Q: The target is the stress-response A/B barrel domain-containing protein from Cyclobacteriaceae.
Target sequence: MIVHQVFFWLHNPDTDLQPVMDGCRKIGSVSTAKDFSVGVPAKTEKRDVIDDSYHIALTVYFDSIPDHDVYQEHPDHLQFIADHKAKWAKVQVYDFEV
Starting design, an antibody Fv of VH and VL: VH: QVQLVQSGAEVKKPGSSVKVSCKASGGSLITNPISWVRQAPGQGLEWMGWILAILGKTNYAQKFQGRVIITADESSNTAYMELNSLKSEDTAVYYCAKAEVFVEESDRSYLAWVEDIWGQGTMVTVSS VL: DIVLTQTPLSLPVSLGDQASISCRSSQSLVDSSGNNYLHWYLQKPGQSPKLLIYKGSSRLSGVPDRFSGSGSGTDFTLKISRVEAEDLGVYFCSQTLNSKIVTFGAGTKLELK

Computed backbone of the complex, before any changes:
């Protein structure tokens, strides 16, 4: 199983948080995705190893690398990038196997 | 509705290069694959490559690898195909085509990229 | 790498005839879920190609129902139940298996006897 973990930093989080989160929910619902979650930094106790500077976390689960590859080229995902890329100050991706 | 308008006919000498443009109107071309396909006089269709600009991905047919460069410019909504080291055999009509992504309704996990909207074609003639 | 072989290369007909065009692939074009990555185009004289059938049998919106696609894997057929004058031209099959490489058949010219 593949976990596609994405963290977004937004230029203007006050205006852009909700639209980008809505976009994340839409692309997490693509049929090749097994499951997904969208969230914000949790208010856990601060520690040096915690990076809570991001604004949005998106987690997408795939059964296989081919399912991940279909998701990447899916029209909804490409439209999400086109609609929101100007809002992103930084994007960090971690793909890992479980 | 998306329309693709290509640059005008060109006459080139052997050994030179040509760069054909393909401008989209009625929608963005960066979110769909844009293919380049050529047709020599009286002959069939030959795929040259595609670009998916939003992801920064290109793919070229093996026959054209090293001679073709496909690019896109988001601000002008225009794709380009440059073919280098021209030979008389490169005389053809060059088409750009926008692929539509057809999702299997019952499964939604399958994507078919199919060239649906075509430009009008650009005649490139390579002669001495 | 995938070669598409169309037969016949020329198909003379009378208006109202049924026409049948074959496309054979050197490799299977069906995926593990049964989807066929084979498509049909018509190119009329002096025009750009037009998509008719995608994924073996799915008719594009606005294409008349006299056009039908069938087949799976390596053998595909385009049928026209009653040929009309507007159907004359060259028919191409294409494949997009693995979406990275596109190939076309050599074409079948549908022409009047």
């Amino acid at each position: 199983m593949i976990v596609h973990q994405v963290f977004f930093w937004l230029h203007n989080p006050d205006t852009d948080l909700q639209p980008v989160m809505d976009g994340c929910r839409k692309i997490g619902s693509v049929s090749t995705a097994k499951d997904f979650s969208v969230g914000v930094p949790a208010k856990t106790e601060k520690r040096d190893v915690i990076d809570d500077s991001y604004h949005i976390a998106l987690t997408v689960y795939f059964d296989s690398i081919p399912d991940h590859d279909v998701y990447q080229e899916h029209p909804d995902h490409l439209q999400f990038i086109a609609d929101h890329k100007a809002k992103w100050a930084k994007v960090q991706v971690y793909d890992f196997e479980v | 509705q998306v329309q693709l308008v290509q640059s005008g006919a060109e006459v080139k000498k052997p050994g030179s290069s040509v760069k054909v443009s393909c401008k989209a109107s009625g929608g963005s071309l960066i979110t769909n694959p844009i293919s380049w396909v050529r047709q020599a006089p009286g002959q069939g269709l030959e795929w040259m490559g595609w670009i998916l600009a939003i992801l920064g991905k290109t793919n070229y047919a093996q026959k054209f690898q090293g001679r073709v460069i496909i690019t896109a410019d988001e601000s002008s909504n225009t794709a380009y195909m440059e073919l280098n080291s021209l030979k008389s055999e490169d005389t053809a009509v060059y088409y750009c085509a926008k692929a539509e992504v057809f999702v299997e309704e019952s499964d939604r996990s399958y994507l078919a990229w199919v060239e649906d909207i075509w430009g009008q074609g650009t005649m490139v003639t390579v002669s001495s | 790498d995938i070669v598409l072989t169309q037969t016949p290369l020329s198909l003379p007909v009378s208006l109202g005839d049924q026409a049948s065009i074959s496309c054979r692939s050197s490799q299977s074009l069906v995926d593990s879920s049964g989807n066929n990555y084979l498509h049909w185009y018509l190119q009329k004289p002096g025009q750009s190609p037009k998509l008719l059938i995608y994924k073996g049998s799915s008719r594009l919106s606005g294409v008349p129902d006299r056009f039908s696609g069938s087949g799976s894997g390596t053998d595909f057929t385009l049928k026209i139940s009653r040929v009309e004058a507007e159907d004359l031209g060259v028919y191409f099959c294409s494949q997009t298996l693995n979406s990275k490489i596109v190939t076309f058949g050599a074409g079948t010219k549908l022409e009047l006897k």
No laboratory measurements stand behind this discussion; the structures and the binding effects alike are computational predictions. Residues are numbered sequentially along each chain. The first round makes one replacement in CDR-H2 of VH, Thr58Ile. What does it do?

A: Thr58Ile is predicted to leave binding about the same, so the working design keeps Thr58. Neither the threonine nor the isoleucine makes a steady contact with the target. VH Ser109, in CDR-H3, picks up a hydrogen bond to target Asp67, but with no predicted gain. A greasier side chain probably adds little where it has no target surface to cover.

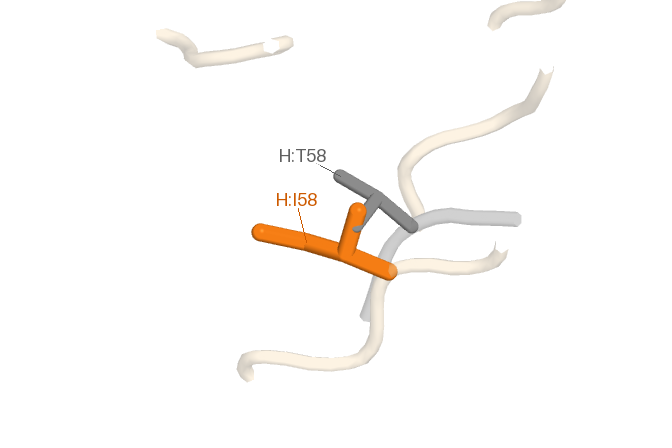
Close-up of VH Thr58Ile, with the old side chain in gray and the new one in orange; target residues would be blue, but none is close enough to be drawn. Only one of the repeated predictions is pictured each time, with dashes for its possible hydrogen bonds; some don't hold up in repeat predictions, and the text doesn't count them.

Q: The next round pairs two CDR-H2 replacements, Leu52Phe + Lys57Arg. How does the pair fare?

A: Together they are predicted to impair binding, and neither is carried forward. VH Leu52 packs against target Leu78; Phe52 reaches both Leu78 and target Glu73. Lys57 has a salt bridge with Glu73, and Arg57 keeps it. VH Trp113 also gains a hydrogen bond to Glu73, while VH Thr31 loses its contact with Leu78. The larger aromatic ring may crowd its neighbours, but the round cannot separate the two replacements.

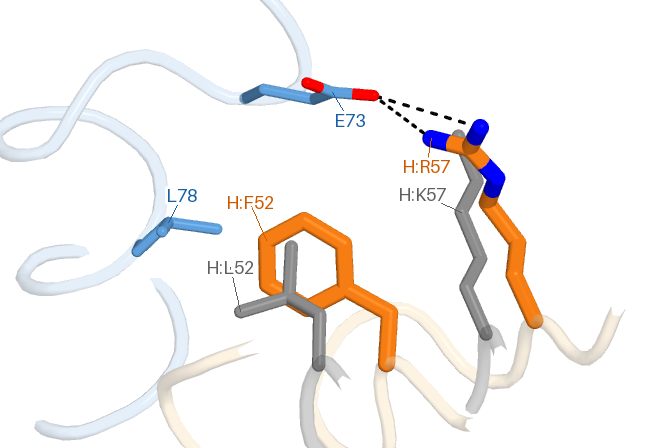
Close-up of VH Leu52Phe and Lys57Arg, with target Glu73 and Leu78.

Q: Now two arginines go in, one in CDR-H1 and one in CDR-H3: Pro33Arg + Ser109Arg. What is the effect?

A: The pair is predicted to improve binding, and both arginines enter the working design. VH Pro33 has no steady contact with the target, whereas Arg33 forms a salt bridge with target Glu73. Ser109 only grazes the target; Arg109 packs against target Thr32 and forms salt bridges with target Asp63 and Asp67. VH Leu52 now reaches Glu73 as well, and VH Trp113 bonds to Glu73 and packs on Leu78. Positive charge plausibly suits this acidic stretch, though the credit cannot yet be divided.

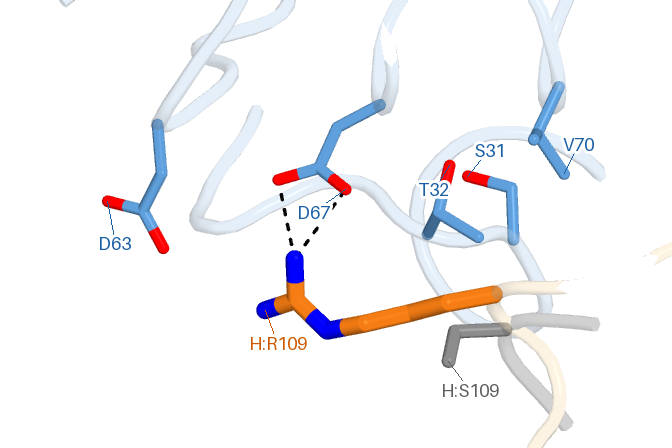
Close-up of VH Ser109Arg, with target Ser31, Thr32, Asp63, Asp67 and Val70.

Q: The following round reverses the charge at one of those positions, with Arg109Glu in CDR-H3. Does it matter?

A: Hardly: Arg109Glu is predicted to bind about as well as the working design, which retains Arg109. The replacement gives up the packing on target Thr32 and both salt bridges, to Asp63 and Asp67, leaving only a glancing contact with target Val70. One inference is that those salt bridges contribute little overall. That hints at a larger role for Arg33 in the previous round, without proving it.

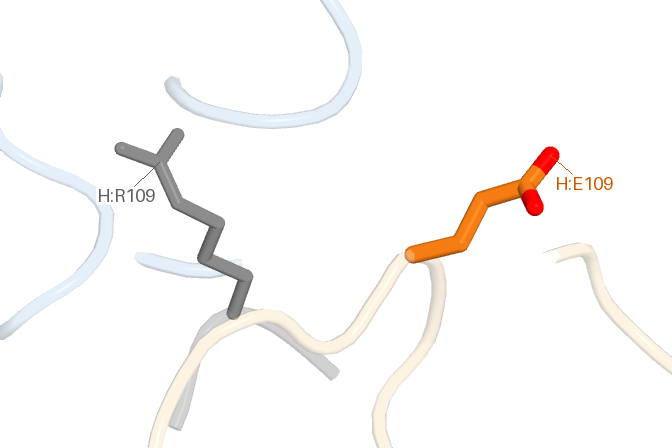
Close-up of VH Arg109Glu, with the old binder laid onto the new pose and no target residue close enough to be drawn.

Q: Next come Ile30Val in CDR-H1 and Arg108His in CDR-H3, tried together. What changes?

A: Nothing much: no clear change in binding is predicted, and the working design stays as it is. VH Ile30 just touches target Lys85, and Arg108 lies loosely near target Thr32 and Val70. Val30 and His108 make no steady contact at all. Such light touches probably carry little of the predicted binding, so losing them costs little.

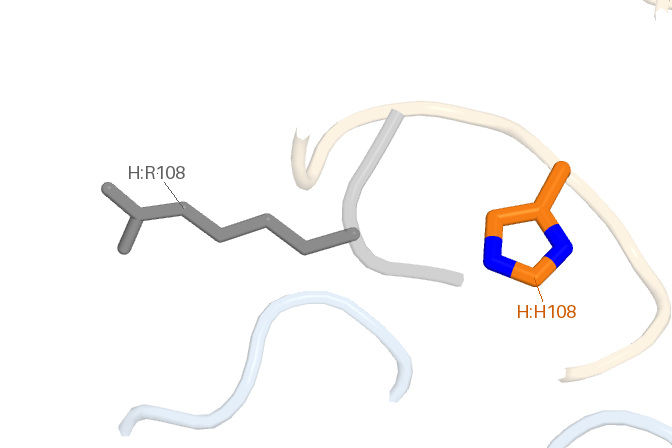
Close-up of VH Arg108His, with the old binder laid onto the new pose and no target residue close enough to be drawn.

Q: The next round returns to CDR-H2 with a single replacement, Leu52Val. How does a shorter side chain do there?

A: Leu52Val is predicted to bind more weakly, so Leu52 stays. The leucine packs on both target Glu73 and target Leu78, while the valine keeps only Leu78. A salt bridge between VH Glu74, in the framework, and target Lys85 also disappears. Valine is smaller, which probably explains the reduced cover over the target.

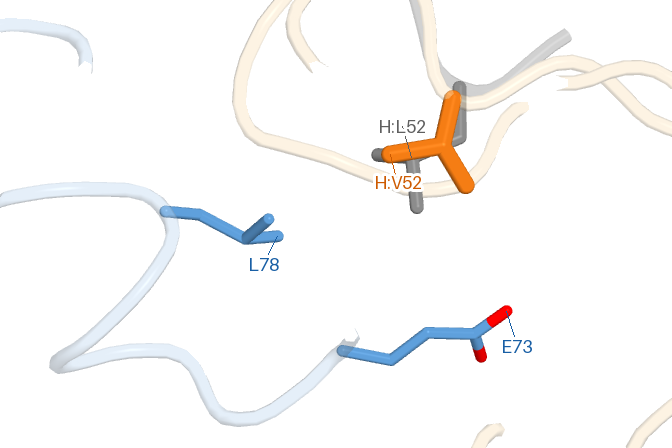
Close-up of VH Leu52Val, with target Glu73 and Leu78.

Q: What if the positive charge at position 57 is removed, with Lys57Gln in CDR-H2?

A: Lys57Gln is predicted to make little difference, and Lys57 is retained. The lysine's salt bridge with target Glu73 shrinks to a slight contact from the neutral glutamine. VH Arg109 also loses Thr32 and its salt bridge with Asp63 on the target. Since VH Arg33 offers Glu73 another positive partner, the lysine's charge may be partly redundant.

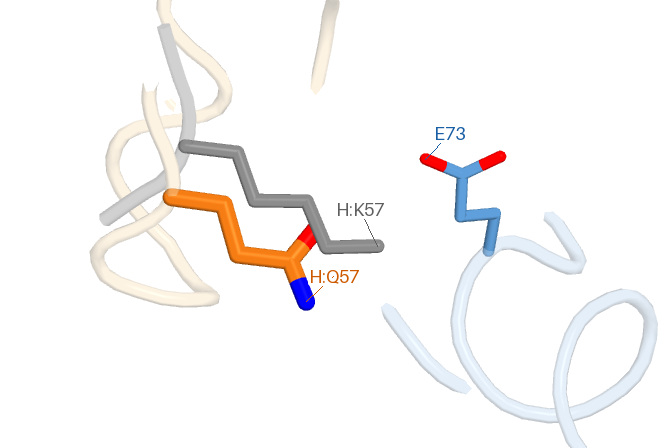
Close-up of VH Lys57Gln, with target Glu73.

Q: The next replacement is Thr31Leu, in CDR-H1. What does it do?

A: Thr31Leu is predicted to improve binding, and Leu31 joins the working design. Both side chains pack on target Leu78, but leucine is larger and more hydrophobic, which plausibly suits that apolar neighbour better. VH Val103 also comes to rest on target Pro75. The gain is predicted even though the salt bridge between VH Glu74 and target Lys85 is lost.

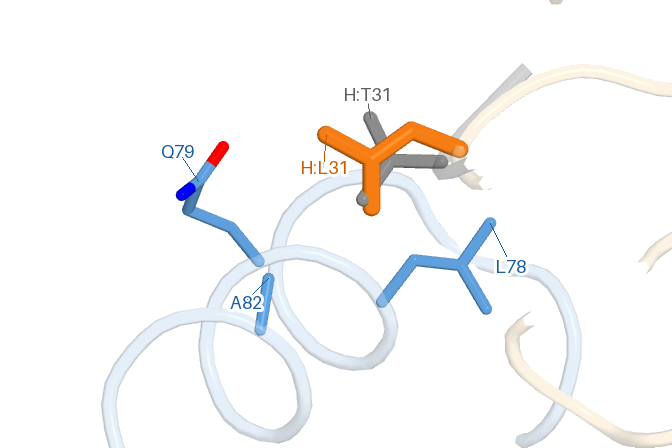
Close-up of VH Thr31Leu, with target Leu78, Gln79 and Ala82.

Q: Position 52 is revisited, this time with Leu52Ser. What follows?

A: A large predicted loss, so Leu52 remains. The leucine's packing on target Glu73 and Leu78 vanishes, and Ser52 makes no steady contact. VH Leu55 picks up Glu73, and VL Ser99 forms a hydrogen bond with it, yet these do not make up the difference. Serine is small and polar, so it probably cannot replace the leucine's hydrophobic cover.

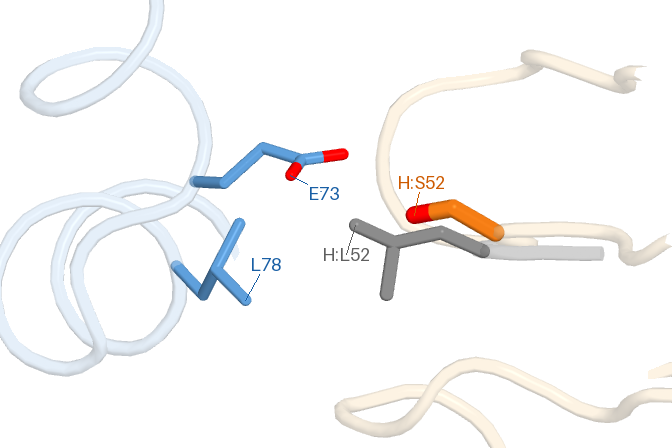
Close-up of VH Leu52Ser, with target Glu73 and Leu78.

Q: Two other leucines are now replaced by polar residues: Leu55Thr in CDR-H2 + Leu111Asn in CDR-H3. With what result?

A: The pair is predicted to bind far more weakly, and both leucines stay. VH Leu55 packs on target Leu78, whereas Thr55 merely brushes target Ile81. Leu111 covers target Val70, Glu73 and His74; Asn111 keeps Val70 and adds a hydrogen bond to its backbone, but loses the other two. VH Leu31 gains target Gln79. Lost hydrophobic cover is a likely cause, though the two replacements' shares are unknown.

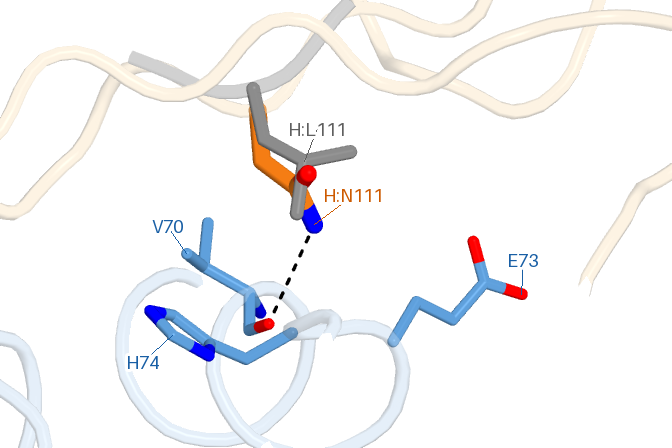
Close-up of VH Leu111Asn, with target Val70, Glu73 and His74.

Q: Another pair follows, Leu55Gln in CDR-H2 + Trp113Asn in CDR-H3. How does it compare?

A: It is predicted to impair binding, and the working design is unchanged. Gln55 still packs on target Leu78 and gains hydrogen bonds to the side chain and backbone of target Gln72. Asn113 keeps tryptophan's hydrogen bond to target Glu73 but not its packing on Leu78. VH Leu52 and Ile54 lose Leu78 too, while Leu31 gains target Ala82. The new polar bonds apparently do not repay the lost apolar packing; which replacement costs more is unclear.

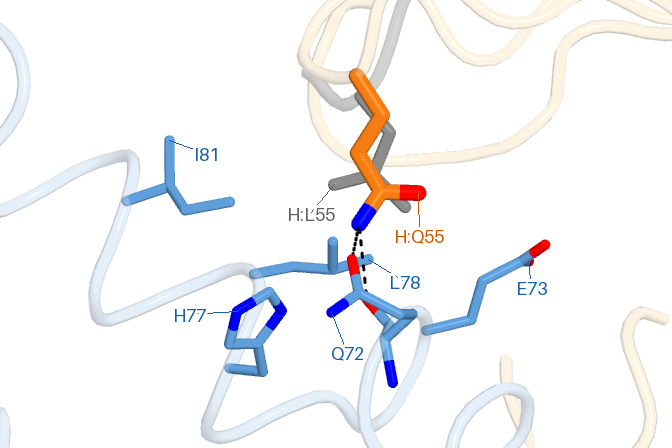
Close-up of VH Leu55Gln, with target Gln72, Glu73, His77, Leu78 and Ile81.

Q: Position 111 in CDR-H3 is then tested alone, with Leu111Val. Is valine enough?

A: Not by this prediction: Leu111Val is expected to bind more weakly, and Leu111 stays. Leucine packs on target Val70, Glu73 and His74, but valine reaches only Val70. Both are hydrophobic, so the shorter side chain's smaller reach is the likely difference.

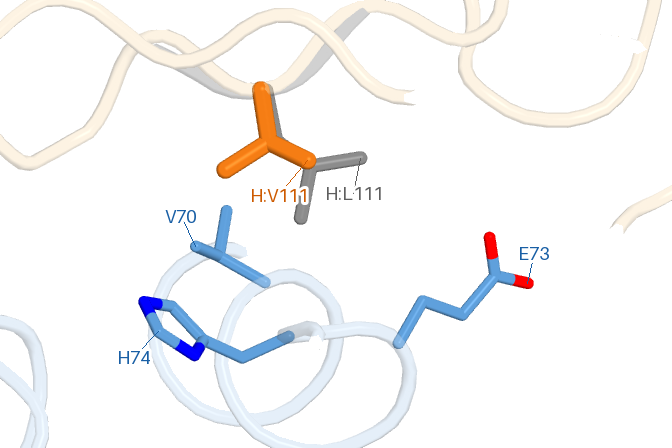
Close-up of VH Leu111Val, with target Val70, Glu73 and His74.

Q: Elsewhere in CDR-H3, Val101Ala also trims a side chain. What does that do?

A: Val101Ala is predicted to improve binding, and Ala101 enters the working design. Valine and alanine both pack on target Pro75, so the direct contact is kept. The salt bridge between VH Glu74 and target Lys85 returns. The contacts do not clearly explain the gain, since an earlier improvement came while that same salt bridge was lost.

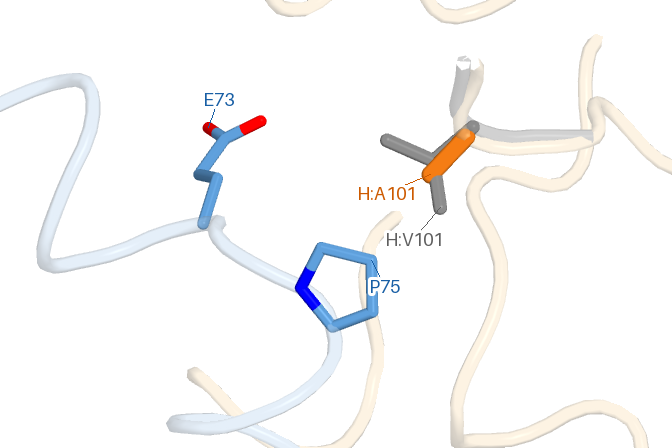
Close-up of VH Val101Ala, with target Glu73 and Pro75.

Q: The next round combines two CDR-H3 replacements, Val103Met + Trp113Arg. What is the outcome?

A: The combination is predicted to bind more weakly, so Val103 and Trp113 remain. Met103 keeps Val103's contact with target Pro75 and adds target His74. Trp113 bonds to target Glu73 and packs on Leu78; Arg113 has only a hydrogen bond to Glu73's backbone. VH Lys57 also loses its salt bridge with Glu73. Losing the tryptophan's broad apolar surface may matter most, but the pair leaves that open.

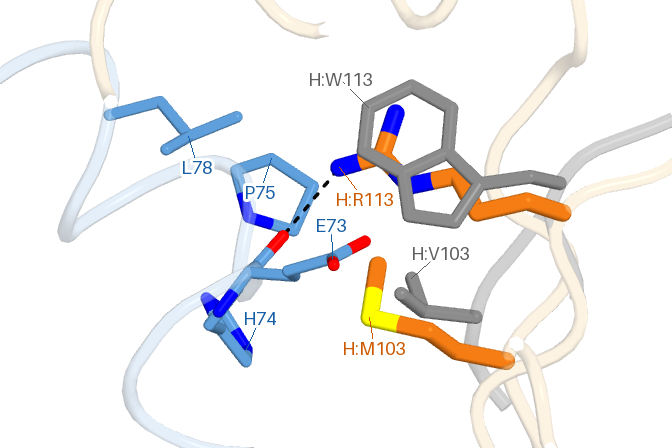
Close-up of VH Trp113Arg and Val103Met, with target Glu73, His74, Pro75 and Leu78.

Q: Now two rings replace two leucines: Leu55Phe in CDR-H2 + Leu111His in CDR-H3. How do they do?

A: A large loss is predicted, and both leucines are kept. Phe55 holds target Leu78 and adds Gln72 and Ile81, but gives up Glu73. His111 keeps Val70 and Glu73, adds His74 and Pro75, and bonds to Glu73's backbone. VH Arg108 and Arg109 gain contacts too, although Arg109 loses its salt bridge with target Asp67, and VH Glu74 loses Lys85. The contact changes do not explain so large a drop.

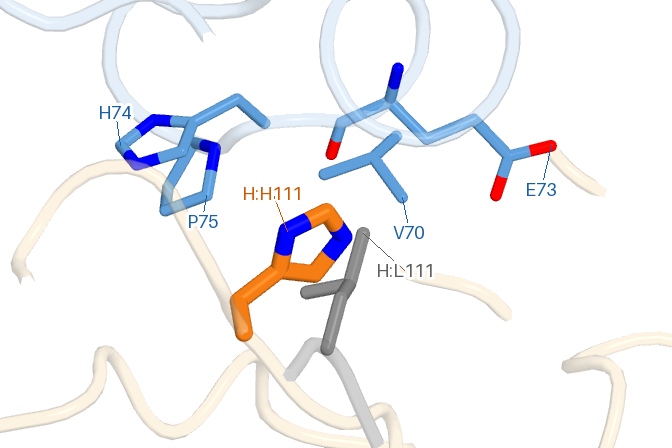
Close-up of VH Leu111His, with target Val70, Glu73, His74 and Pro75.

Q: One more pair: Leu52His in CDR-H2 + Ala101Tyr in CDR-H3. What happens?

A: The pair is predicted to impair binding severely, and the working design stands. His52 barely meets target Leu78 and loses Glu73, both of which Leu52 covers. Tyr101 still packs on target Pro75, as Ala101 does, but VH Val103 loses that proline and VH Glu74 loses Lys85. A more polar residue at 52 probably hurts, and tyrosine's bulk at 101 may as well; the round cannot separate them.

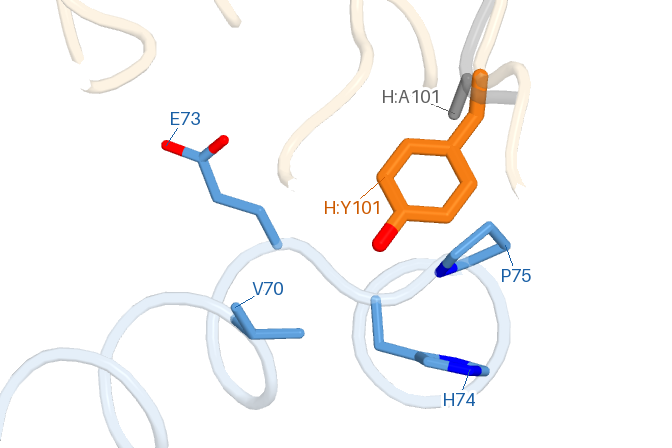
Close-up of VH Ala101Tyr, with target Val70, Glu73, His74 and Pro75.

Q: Which design is best overall, and how does it differ from the start?

A: It is the working design reached with Val101Ala. It carries Thr31Leu, Pro33Arg, Val101Ala and Ser109Arg, all in VH, and is predicted to bind far more tightly than the starting design.
Final design, VH and VL: VH: QVQLVQSGAEVKKPGSSVKVSCKASGGSLILNRISWVRQAPGQGLEWMGWILAILGKTNYAQKFQGRVIITADESSNTAYMELNSLKSEDTAVYYCAKAEAFVEESDRRYLAWVEDIWGQGTMVTVSS VL: DIVLTQTPLSLPVSLGDQASISCRSSQSLVDSSGNNYLHWYLQKPGQSPKLLIYKGSSRLSGVPDRFSGSGSGTDFTLKISRVEAEDLGVYFCSQTLNSKIVTFGAGTKLELK

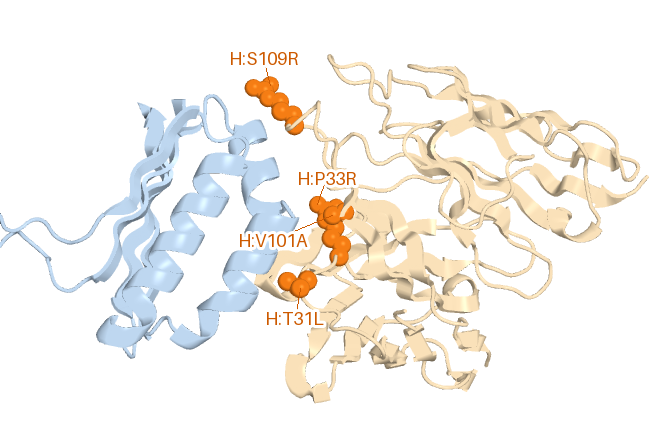
The whole final complex, with the target in pale blue, the binder in pale orange and the side chains that differ from the start as orange spheres.

Q: What, then, does this target want from a binder?

A: The predictions favor hydrophobic side chains over the apolar patch around target Leu78, with positive charge beside target Glu73. VH Leu52 is the clearest anchor: valine and serine each weaken predicted binding on their own, and phenylalanine and histidine do so in pairs. Leu111 also needs its full length, since valine alone falls short. Leu55 and Trp113 look important, but were only replaced alongside other residues. At position 31, leucine is favored over threonine.

Arg33 gives Glu73 a positive partner, though its benefit is never isolated from Arg109's. Charge at 57 and 109 seems more negotiable, as Lys57Gln and Arg109Glu change little. At 101, alanine is favored over valine, while tyrosine appears only in a poor pair. What to avoid is trading the central leucines for small or polar residues, or counting new contacts as proof of a gain: several rounds add contacts and are still predicted to bind more weakly.